Fitting a nanobody to a Deinococcus STAS-like protein

A lone tyrosine stands out among the leucines and charged residues at one site on the target, a STAS-like domain-containing protein from Deinococcus. The binder is a nanobody of 113 residues. Nothing here is measured: every structure and outcome comes from a model that predicts structures.

Target sequence: MEITKVSLVNIAKTSVCTSSEDGIRVYDTIITEFTKNHIVDLSFKDVKYVISAFLNAAIGQLYKDYSDTYLRERLALSHVNNEQLEILREVIANAKKYYTNMALYEEHRREILGDDDGED

Starting nanobody: DVQLQASGGGSVQAGGSLRLSCVASQNIFNVKELGWYRQVPGSQRERVALIFSGLTAYAGSVEGRFTISRDNAKNSIYLQMNNLKPEDSAVYYCRARASRDYWGQGTQVTVSS

Predicted complex (target, then binder):
């Protein structure tokens, strides 16, 4: 499997990674590489500042559609420092909780409403 | 109580490869993090590679050269170390973080120029 290096700073066009919009561009880049059957090496090199909103948009969103097993084989992070890692741990924990609860909520709603989840 | 046994260290020339193994005495499916750390005498233990929540993370010093993996059926984690450099010489420790931290006893890696 080919490895594609993706630079946070290059995608965000700044070393100050605070915009959810920029985080979504990172996310879109990652999932595009996944459709090509590529491994993504997401580099934190030269990131000076990052907040949970950016990381949730970029990485947290992946947990809606991708399992731990899939991500373990397809997404690696490089140049992550200890402070960034702590933020990321919290972001991922929250994202997994959110998407697990969302999936359970949608299944419960569907059972009650008889699969009427397409309603306006 | 989890016990971790690290192995696979040894001596190798620069540019060479080694594969470290760490076997857990119990199932490691429910641990929060698995990882490899290294330490040279007189320095603090340095994070090398982690597996957490389905991601892998690497220190910049080993980018592109080291790969962490796990085999749940064998209760094991591995560190594949390619293109080794003399500065990679250290004692390598595996770690499993669950309700508490569990550390392996270490395995020596020595890279000669």
């Amino acid at each position: 499997m080919e490895i594609t290096k993706v630079s946070l700073v290059n995608i965000a066009k700044t070393s100050v990674c605070t915009s959810s919009e920029d985080g979504i561009r990172v996310y879109d880049t990652i999932i595009t590489e996944f459709t090509k059957n590529h491994i993504v090496d997401l580099s934190f090199k030269d990131v000076k500042y990052v907040i949970s909103a950016f990381l949730n948009a970029a990485i947290g969103q992946l947990y809606k559609d991708y399992s731990d097993t899939y991500l373990r084989e397809r997404l690696a992070l490089s140049h992550v420092n200890n402070e960034q890692l702590e933020i990321l741990r919290e972001v991922i924990a929250n994202a997994k909780k959110y998407y697990t609860n969302m999936a359970l909520y949608e299944e419960h709603r569907r059972e009650i409403l008889g699969d009427d989840d397409g309603e306006d | 109580d989890v016990q971790l046994q690290a192995s696979g260290g040894g001596s190798v020339q620069a540019g060479g490869s080694l594969r470290l193994s760490c076997v857990a005495s119990q199932n490691i499916f429910n641990v929060k993090e698995l990882g490899w750390y290294r330490q040279v005498p007189g320095s603090q233990r340095e994070r090398v590679a982690l597996i957490f929540s389905g991601l892998t993370a690497y220190a910049g010093s080993v980018e592109g050269r080291f790969t962490i993996s796990r085999d749940n059926a064998k209760n094991s984690i591995y560190l594949q170390m390619n293109n080794l450099k003399p500065e990679d010489s250290a004692v390598y420790y595996c770690r499993a973080r669950a309700s508490r931290d569990y550390w392996g006893q270490g395995t020596q890696v020595t890279v000669s120029s």

Numbering runs sequentially along each chain, without an antibody scheme. That tyrosine is the target's Tyr63, on a helix. The nanobody's CDR2 loop lies between the target's helices and the strand carrying Leu77. Mutated residues are always the binder's, and the partners they touch are the target's. Each variant is made from the parent sequence, the best design so far, and compared with it.

Is predicted binding better after Ser53Asn, or not? This CDR2 serine hydrogen-bonds through its backbone to Tyr63. Result: Not better; about the same, so the parent stays. Asparagine keeps that bond, reaches Ile92 and hydrogen-bonds to Lys96, but the binder's Arg47 loses its bond to Asn82. The gains and the loss may cancel.

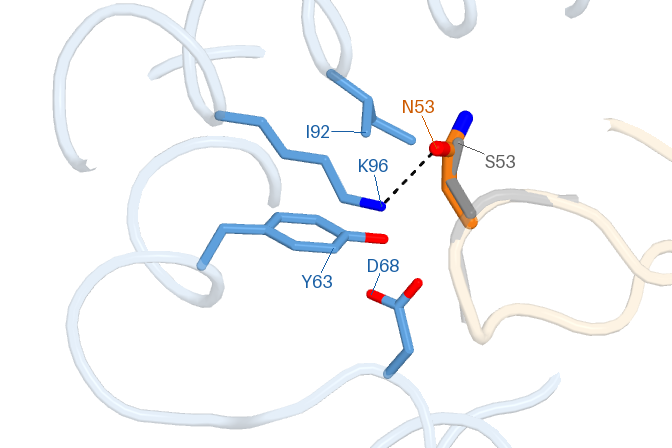
Ser53Asn near Tyr63, Ile92 and Lys96, with the old side chain gray, the new one orange and target residues blue. Each close-up shows one of several predicted models, with close polar atoms joined by dashes; only those that persist from model to model count as bonds in the text.

How does Gly54Tyr rate as a change to predicted binding? This CDR2 glycine forms a backbone hydrogen bond with Arg72. Result: Very harmful, most likely. The model cannot place the variant reliably. Glycine may allow a loop shape that a bulky residue disturbs.

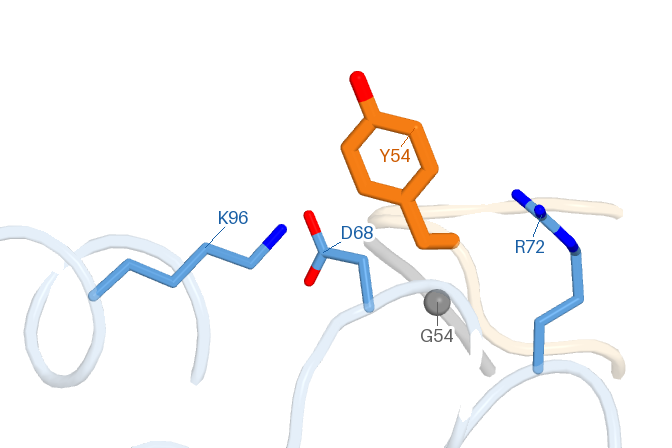
Gly54Tyr near the target's Asp68, Arg72 and Lys96.

Can Ser53Arg/Thr56Leu/Tyr58Lys out-bind the parent in the model? Ser53 bonds to Tyr63, while Thr56 and Tyr58, also in CDR2, pair their backbones with Leu77. Tyr58 further bonds to His79 and rests against Ala76. Result: No, it falls far short. No dependable complex emerges. Arginine near the target's Lys96 could be repelled, but no mutation can be singled out.

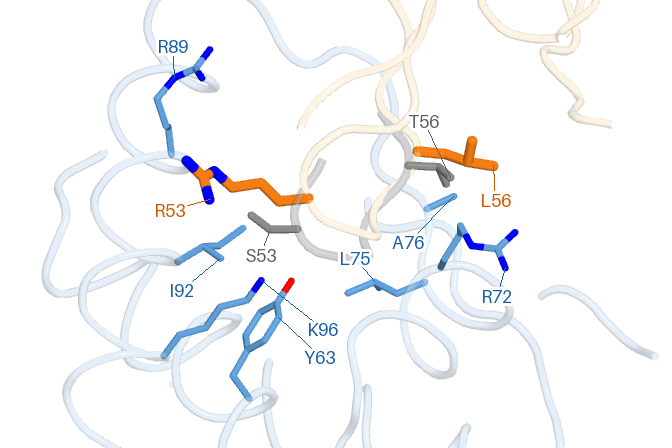
Ser53Arg and Thr56Leu among the target's Tyr63, Leu75, Ala76 and Lys96.

Is it true that Ala57Ile would impair predicted recognition of the target? This CDR2 alanine only grazes Leu77. Result: Not true; recognition improves, and this becomes the parent. Isoleucine nestles against Leu77, Val80 and Leu85, although the binder's Phe52 slips off Leu85. The branched side chain probably fills a hydrophobic hollow that alanine leaves open.

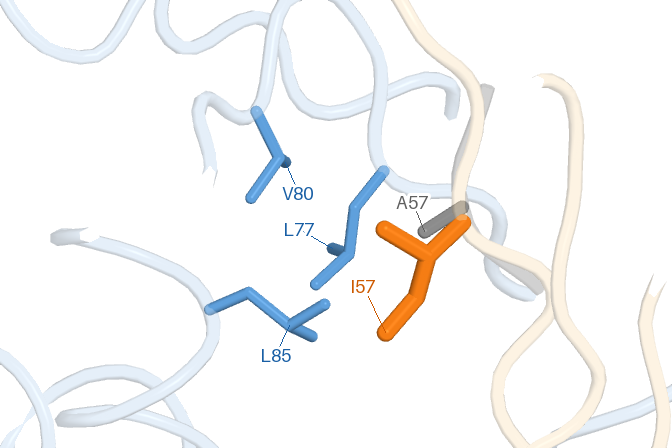
Ala57Ile beside the target's Leu77, Val80 and Leu85.

Is predicted binding better after Leu50Ile/Ser53Pro/Gly54Tyr? In CDR2, Leu50 touches Leu85, Ser53 meets Tyr63 and Lys96, and Gly54 bonds to Arg72. Result: No, it is far worse. Ile50 loses contact, and the backbone bonds trade partners, Pro53 taking Arg72 and Tyr54 taking Tyr63. The loop appears to shift, and Gly54Tyr is already damaging alone.

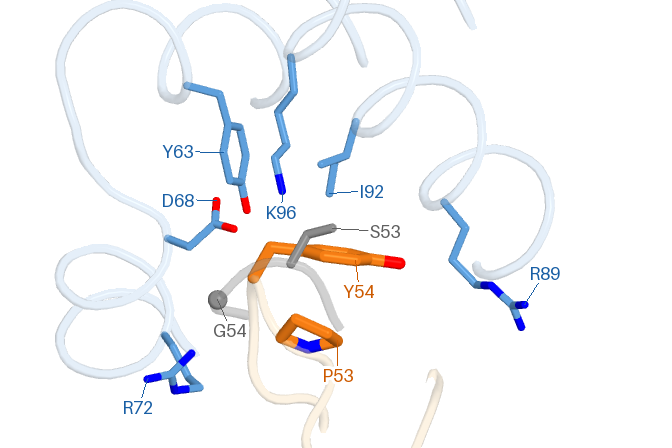
Gly54Tyr and Ser53Pro near the target's Tyr63, Asp68 and Arg72.

How does Phe52Val/Leu55Tyr/Tyr58Asn rate for predicted binding? Phe52 leans on Arg89 and Ile92, Leu55 sits among Leu71, Leu75, Leu77 and Ile92, and Tyr58 bonds by backbone to Leu77, His79 and Val80. Result: Very harmful, most likely. Asn58 keeps those bonds, but Val52 hardly reaches the target. Tyr55 hydrogen-bonds to Tyr63, while binder residues 53 and 54 lose their backbone bonds. The larger ring may pry the loop away.

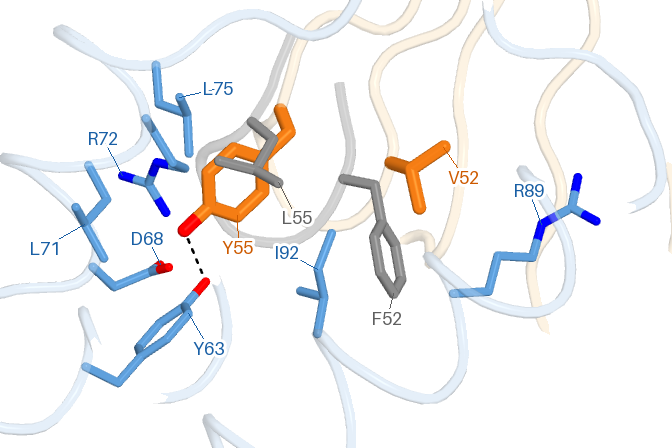
Leu55Tyr and Phe52Val near the target's Tyr63, Leu71, Arg89 and Ile92.

Can Gly54Tyr/Thr56Lys/Tyr58His out-bind the parent in the model? Gly54 holds Arg72 through its backbone, and the other two pair with the Leu77 strand. Result: No, it falls short. Strand pairing largely survives, but Tyr54 lies against Asp68 and Arg72 without the backbone bond, and the binder's Ser53 lets go of Tyr63. A displaced loop tip is a plausible cause.

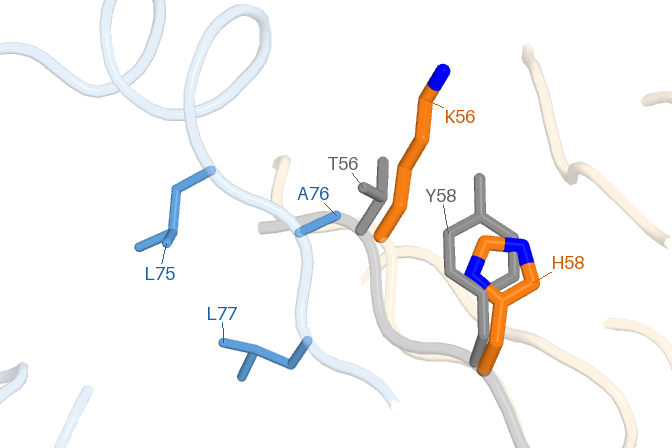
Tyr58His and Thr56Lys along the target's Leu75, Ala76 and Leu77.

Would Leu50Asn/Gly54Asn/Tyr58Ile impair predicted recognition? The original residues meet Leu85, Arg72 and the Leu77 strand, respectively. Result: Yes, severely. The model finds no trustworthy arrangement. A polar amide should suit Leu85 poorly, though either of the other mutations could be responsible.

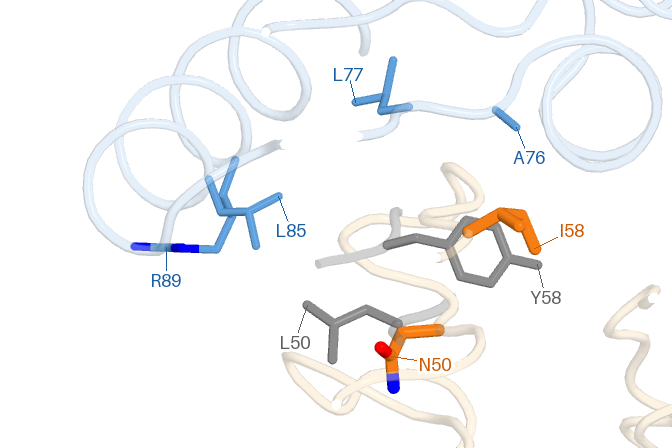
Tyr58Ile and Leu50Asn near the target's Ala76, Leu77 and Leu85.

Is predicted binding better after Leu50Phe/Ser53Asp/Gly54Ser, or not? Leu50 touches Leu85, Ser53 meets Tyr63 and Lys96, and Gly54 bonds to Arg72. Result: Not better; it is worse. Ser54 keeps the Arg72 bond and adds one to Tyr63. Asp53 forms a salt bridge with Lys96 but sits near the negative Asp68, and both Phe50 and the binder's Arg47 lose Leu85. Repulsion and lost packing may outweigh the new bonds.

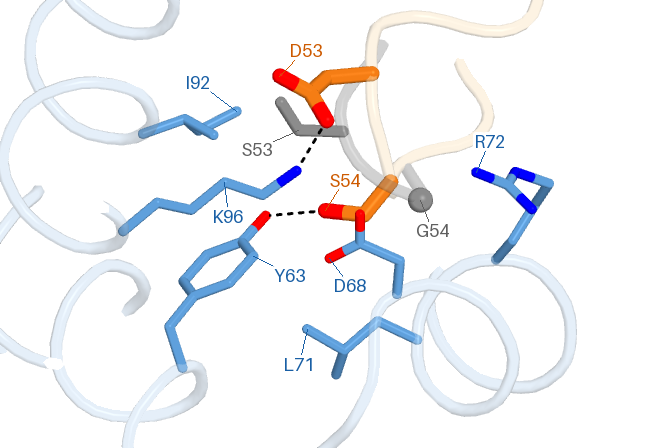
Ser53Asp and Gly54Ser near the target's Tyr63, Asp68, Arg72 and Lys96.

How does Ser53His/Thr56Tyr/Ile57Val rate for predicted binding? Ser53 meets Tyr63 and Lys96, Thr56 pairs with Leu77, and Ile57 touches Leu77, Val80 and Leu85. Result: Harmful, most likely. His53 adds contact with Ile92 and a hydrogen bond to Lys96, and Tyr56 reaches Arg72, but Val57 no longer meets Leu85. The shorter side chain may underfill the hollow, though its effect is not isolated.

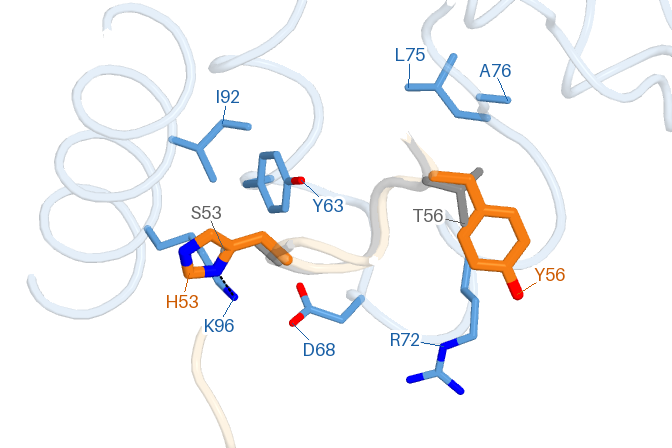
Ser53His and Thr56Tyr near the target's Tyr63, Arg72, Ala76 and Lys96.

Can Leu55Lys out-bind the parent in the model? Leu55 is surrounded by Leu71, Leu75, Leu77 and Ile92. Result: No, it falls far short. The variant has no reliable docked position. Burying a charge in this oily pocket probably costs too much.

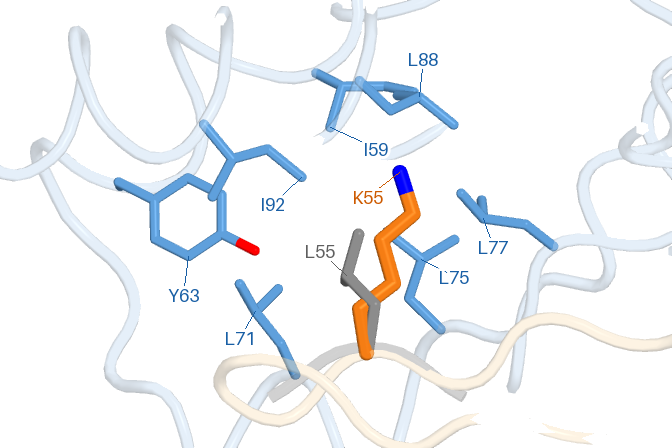
Leu55Lys, laid onto the parent's pose, among the target's Leu71, Leu75, Leu77 and Ile92.

Would Phe52Met/Leu55Ile/Ala59Leu impair predicted recognition? Phe52 leans on Arg89 and Ile92, Leu55 fills the leucine-lined pocket, and Ala59, also in CDR2, brushes His79 and Val80. Result: No, recognition improves, and all three mutations pass into the parent. Met52 lies along Leu85, Leu88 and Arg89, Ile55 keeps the pocket contacts, and Leu59 has no lasting partner. The binder's Thr56 gains hydrogen bonds to the Leu75 backbone, so extended strand pairing may explain this shared gain.

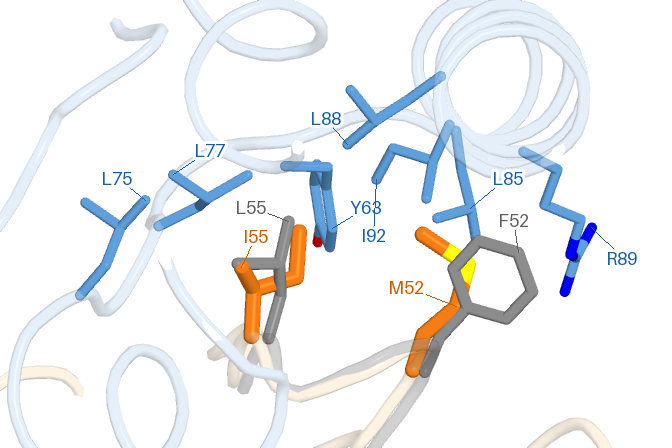
Leu55Ile and Phe52Met near the target's Leu75, Leu77, Leu85, Leu88 and Arg89.

Is predicted binding better after Ile51Glu/Gly54Pro/Thr56Gln? In CDR2, Ile51 touches Arg72, Gly54 bonds to its backbone, and Thr56 bonds to Leu75 and Leu77. Result: No, it is worse. Glu51 forms a salt bridge with Arg72, but Pro54 loses the backbone bond and Gln56 releases Leu75. The new charge pair apparently cannot make up for those hydrogen bonds.

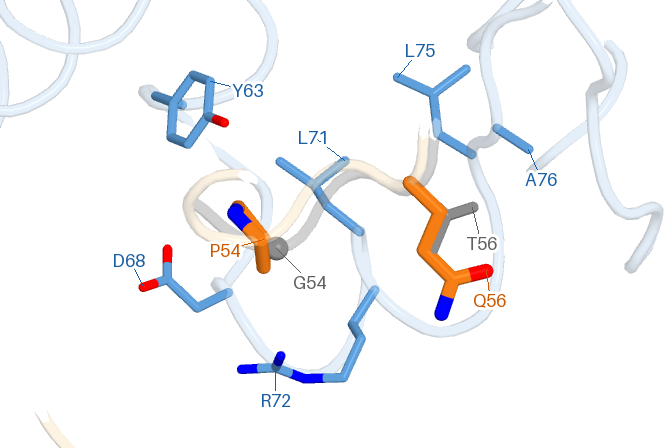
Thr56Gln and Gly54Pro near the target's Tyr63, Arg72 and Leu75.

How does Glu33Asp/Leu50Tyr/Gly54Asp rate for predicted binding? Glu33, in CDR1, forms a salt bridge with Arg89, Leu50 touches Leu85, and Gly54 bonds to Arg72. Result: Very harmful, most likely. Asp33 keeps the bridge, but Tyr50 only skims Leu85. Asp54 attracts Arg72 and Lys96 while crowding the like-charged Asp68, and the backbone bonds to Arg72 and Tyr63 vanish. Again, salt bridges seem a poor substitute for fit.

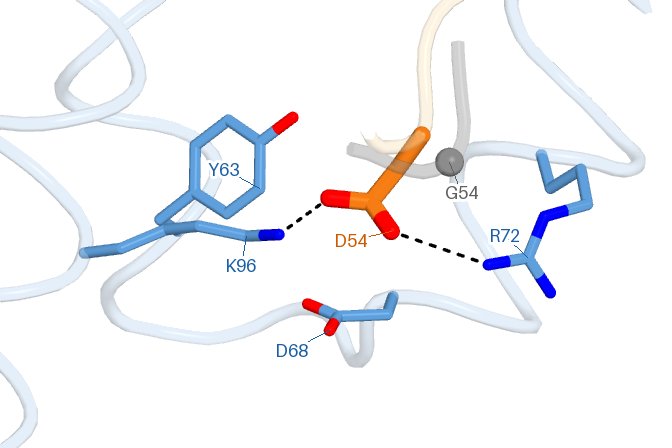
Gly54Asp among the target's Tyr63, Asp68, Arg72 and Lys96.

Can Glu33Asn/Ser53Asn/Tyr58Leu out-bind the parent in the model? Glu33 pairs with Arg89, Ser53 bonds to Tyr63, and Tyr58 covers Ala76 while bonding to Leu77 and His79. Result: No, it falls far short. The model settles on no convincing complex. Ser53Asn is neutral alone in the starting design, so suspicion falls on the lost charge or the lost ring.

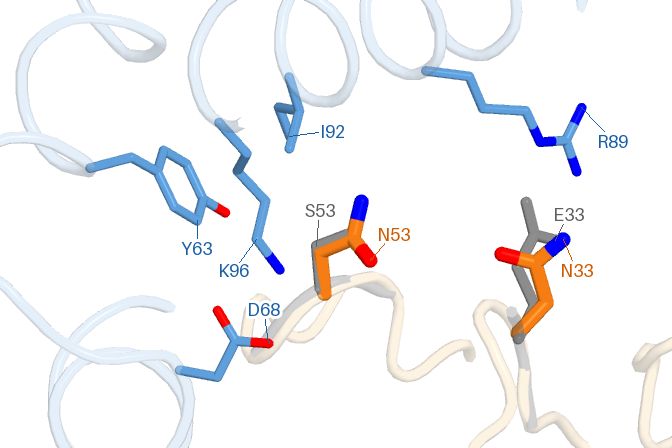
Ser53Asn and Glu33Asn, laid onto the parent's pose, near the target's Tyr63, Arg89 and Lys96.

Would Arg97Ser impair predicted recognition? This CDR3 arginine lies against Arg89, which is also positive. Result: No, recognition stays about level, and the parent is kept. Serine makes no persistent contact. Relief from repulsion may offset the lost packing, or the position may matter little.

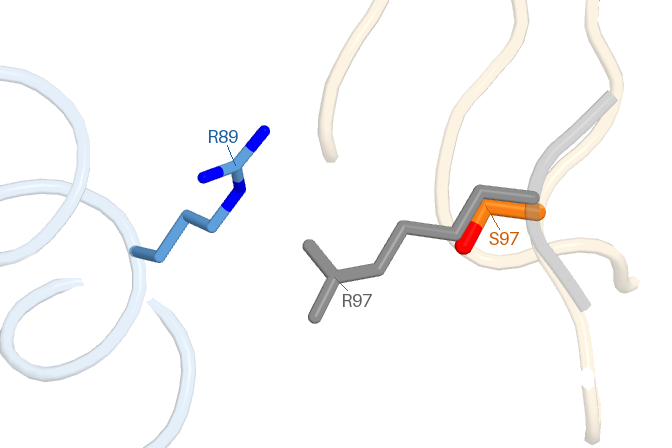
Arg97Ser beside the target's Arg89.

Is predicted binding better after Phe29Asp/Met52Leu/Ser53His, or not? Phe29, in CDR1, has no regular partner, Met52 touches Leu85, Leu88 and Arg89, and Ser53 bonds to Tyr63. Result: Better, yes, and this becomes the parent. Asp29 stays clear of the target, and Leu52 rests on Arg89 and Ile92. His53 keeps Tyr63, touches Ile92 and hydrogen-bonds to Lys96, although the binder's Gly54 loses its Arg72 bond. Histidine may help, but it also appears in a losing variant, so the credit belongs to the set.

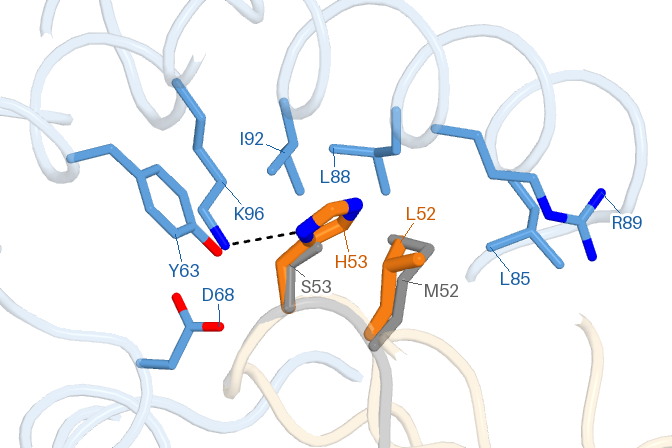
Ser53His and Met52Leu near the target's Tyr63, Arg89, Ile92 and Lys96.

How does Tyr58Gln rate for predicted binding? The tyrosine covers Ala76 and bonds by backbone to Leu77 and His79. Result: Harmful, most likely. Glutamine keeps those bonds and adds one to Val80, but leaves Ala76, and the binder's Arg47 loses its own bond to Val80. The ring probably supplies packing that backbone bonds cannot replace.

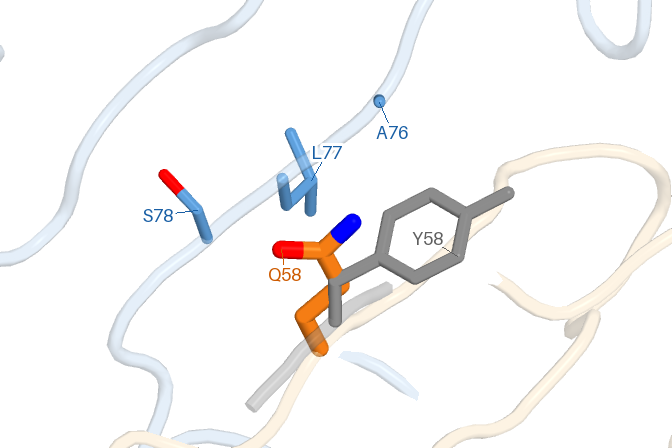
Tyr58Gln beside the target's Ala76, Leu77 and Ser78.

The best design overall differs from the start by Phe29Asp/Phe52Leu/Ser53His/Leu55Ile/Ala57Ile/Ala59Leu. It is predicted to bind far better, with a confidently modelled interface.

Final nanobody: DVQLQASGGGSVQAGGSLRLSCVASQNIDNVKELGWYRQVPGSQRERVALILHGITIYLGSVEGRFTISRDNAKNSIYLQMNNLKPEDSAVYYCRARASRDYWGQGTQVTVSS

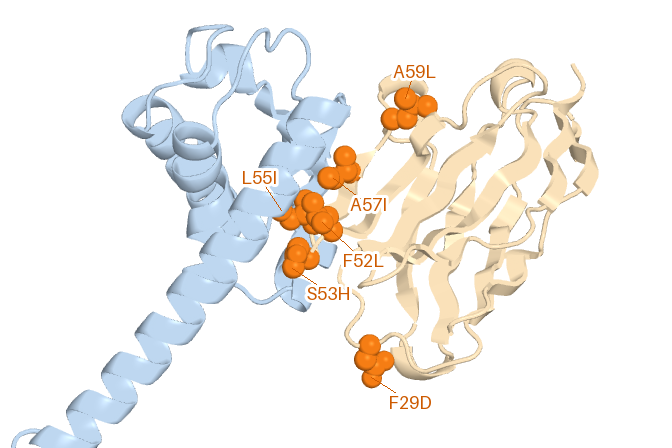
The final complex, with the target pale blue, the binder pale orange and side chains that differ from the start as orange spheres.

What does this target want from a binder? The predictions favor a CDR2 whose backbone at 56 and 58 pairs with the target from Leu75 to His79, with threonine and tyrosine retained there. They favor aliphatic side chains alongside: leucine or isoleucine at 55 for the pocket around Leu71, Leu75 and Leu77, isoleucine at 57 against Leu77 and Val80, and leucine at 50 against Leu85. Position 52 accepts a sizeable hydrophobic residue, and histidine at 53 can span Tyr63, Ile92 and Lys96. At the rim, the best design keeps the binder's Glu33 paired with Arg89 and its Arg47 bonded to Val80 and Asn82.

The predictions argue against lysine at 55, glutamine at 58 and tyrosine at 54, each harmful alone. Every variant that replaces Gly54, Leu50 or Thr56 fares worse, though mostly in combination with other mutations. Added salt bridges do not rescue the variants that lose hydrophobic packing or backbone hydrogen bonds.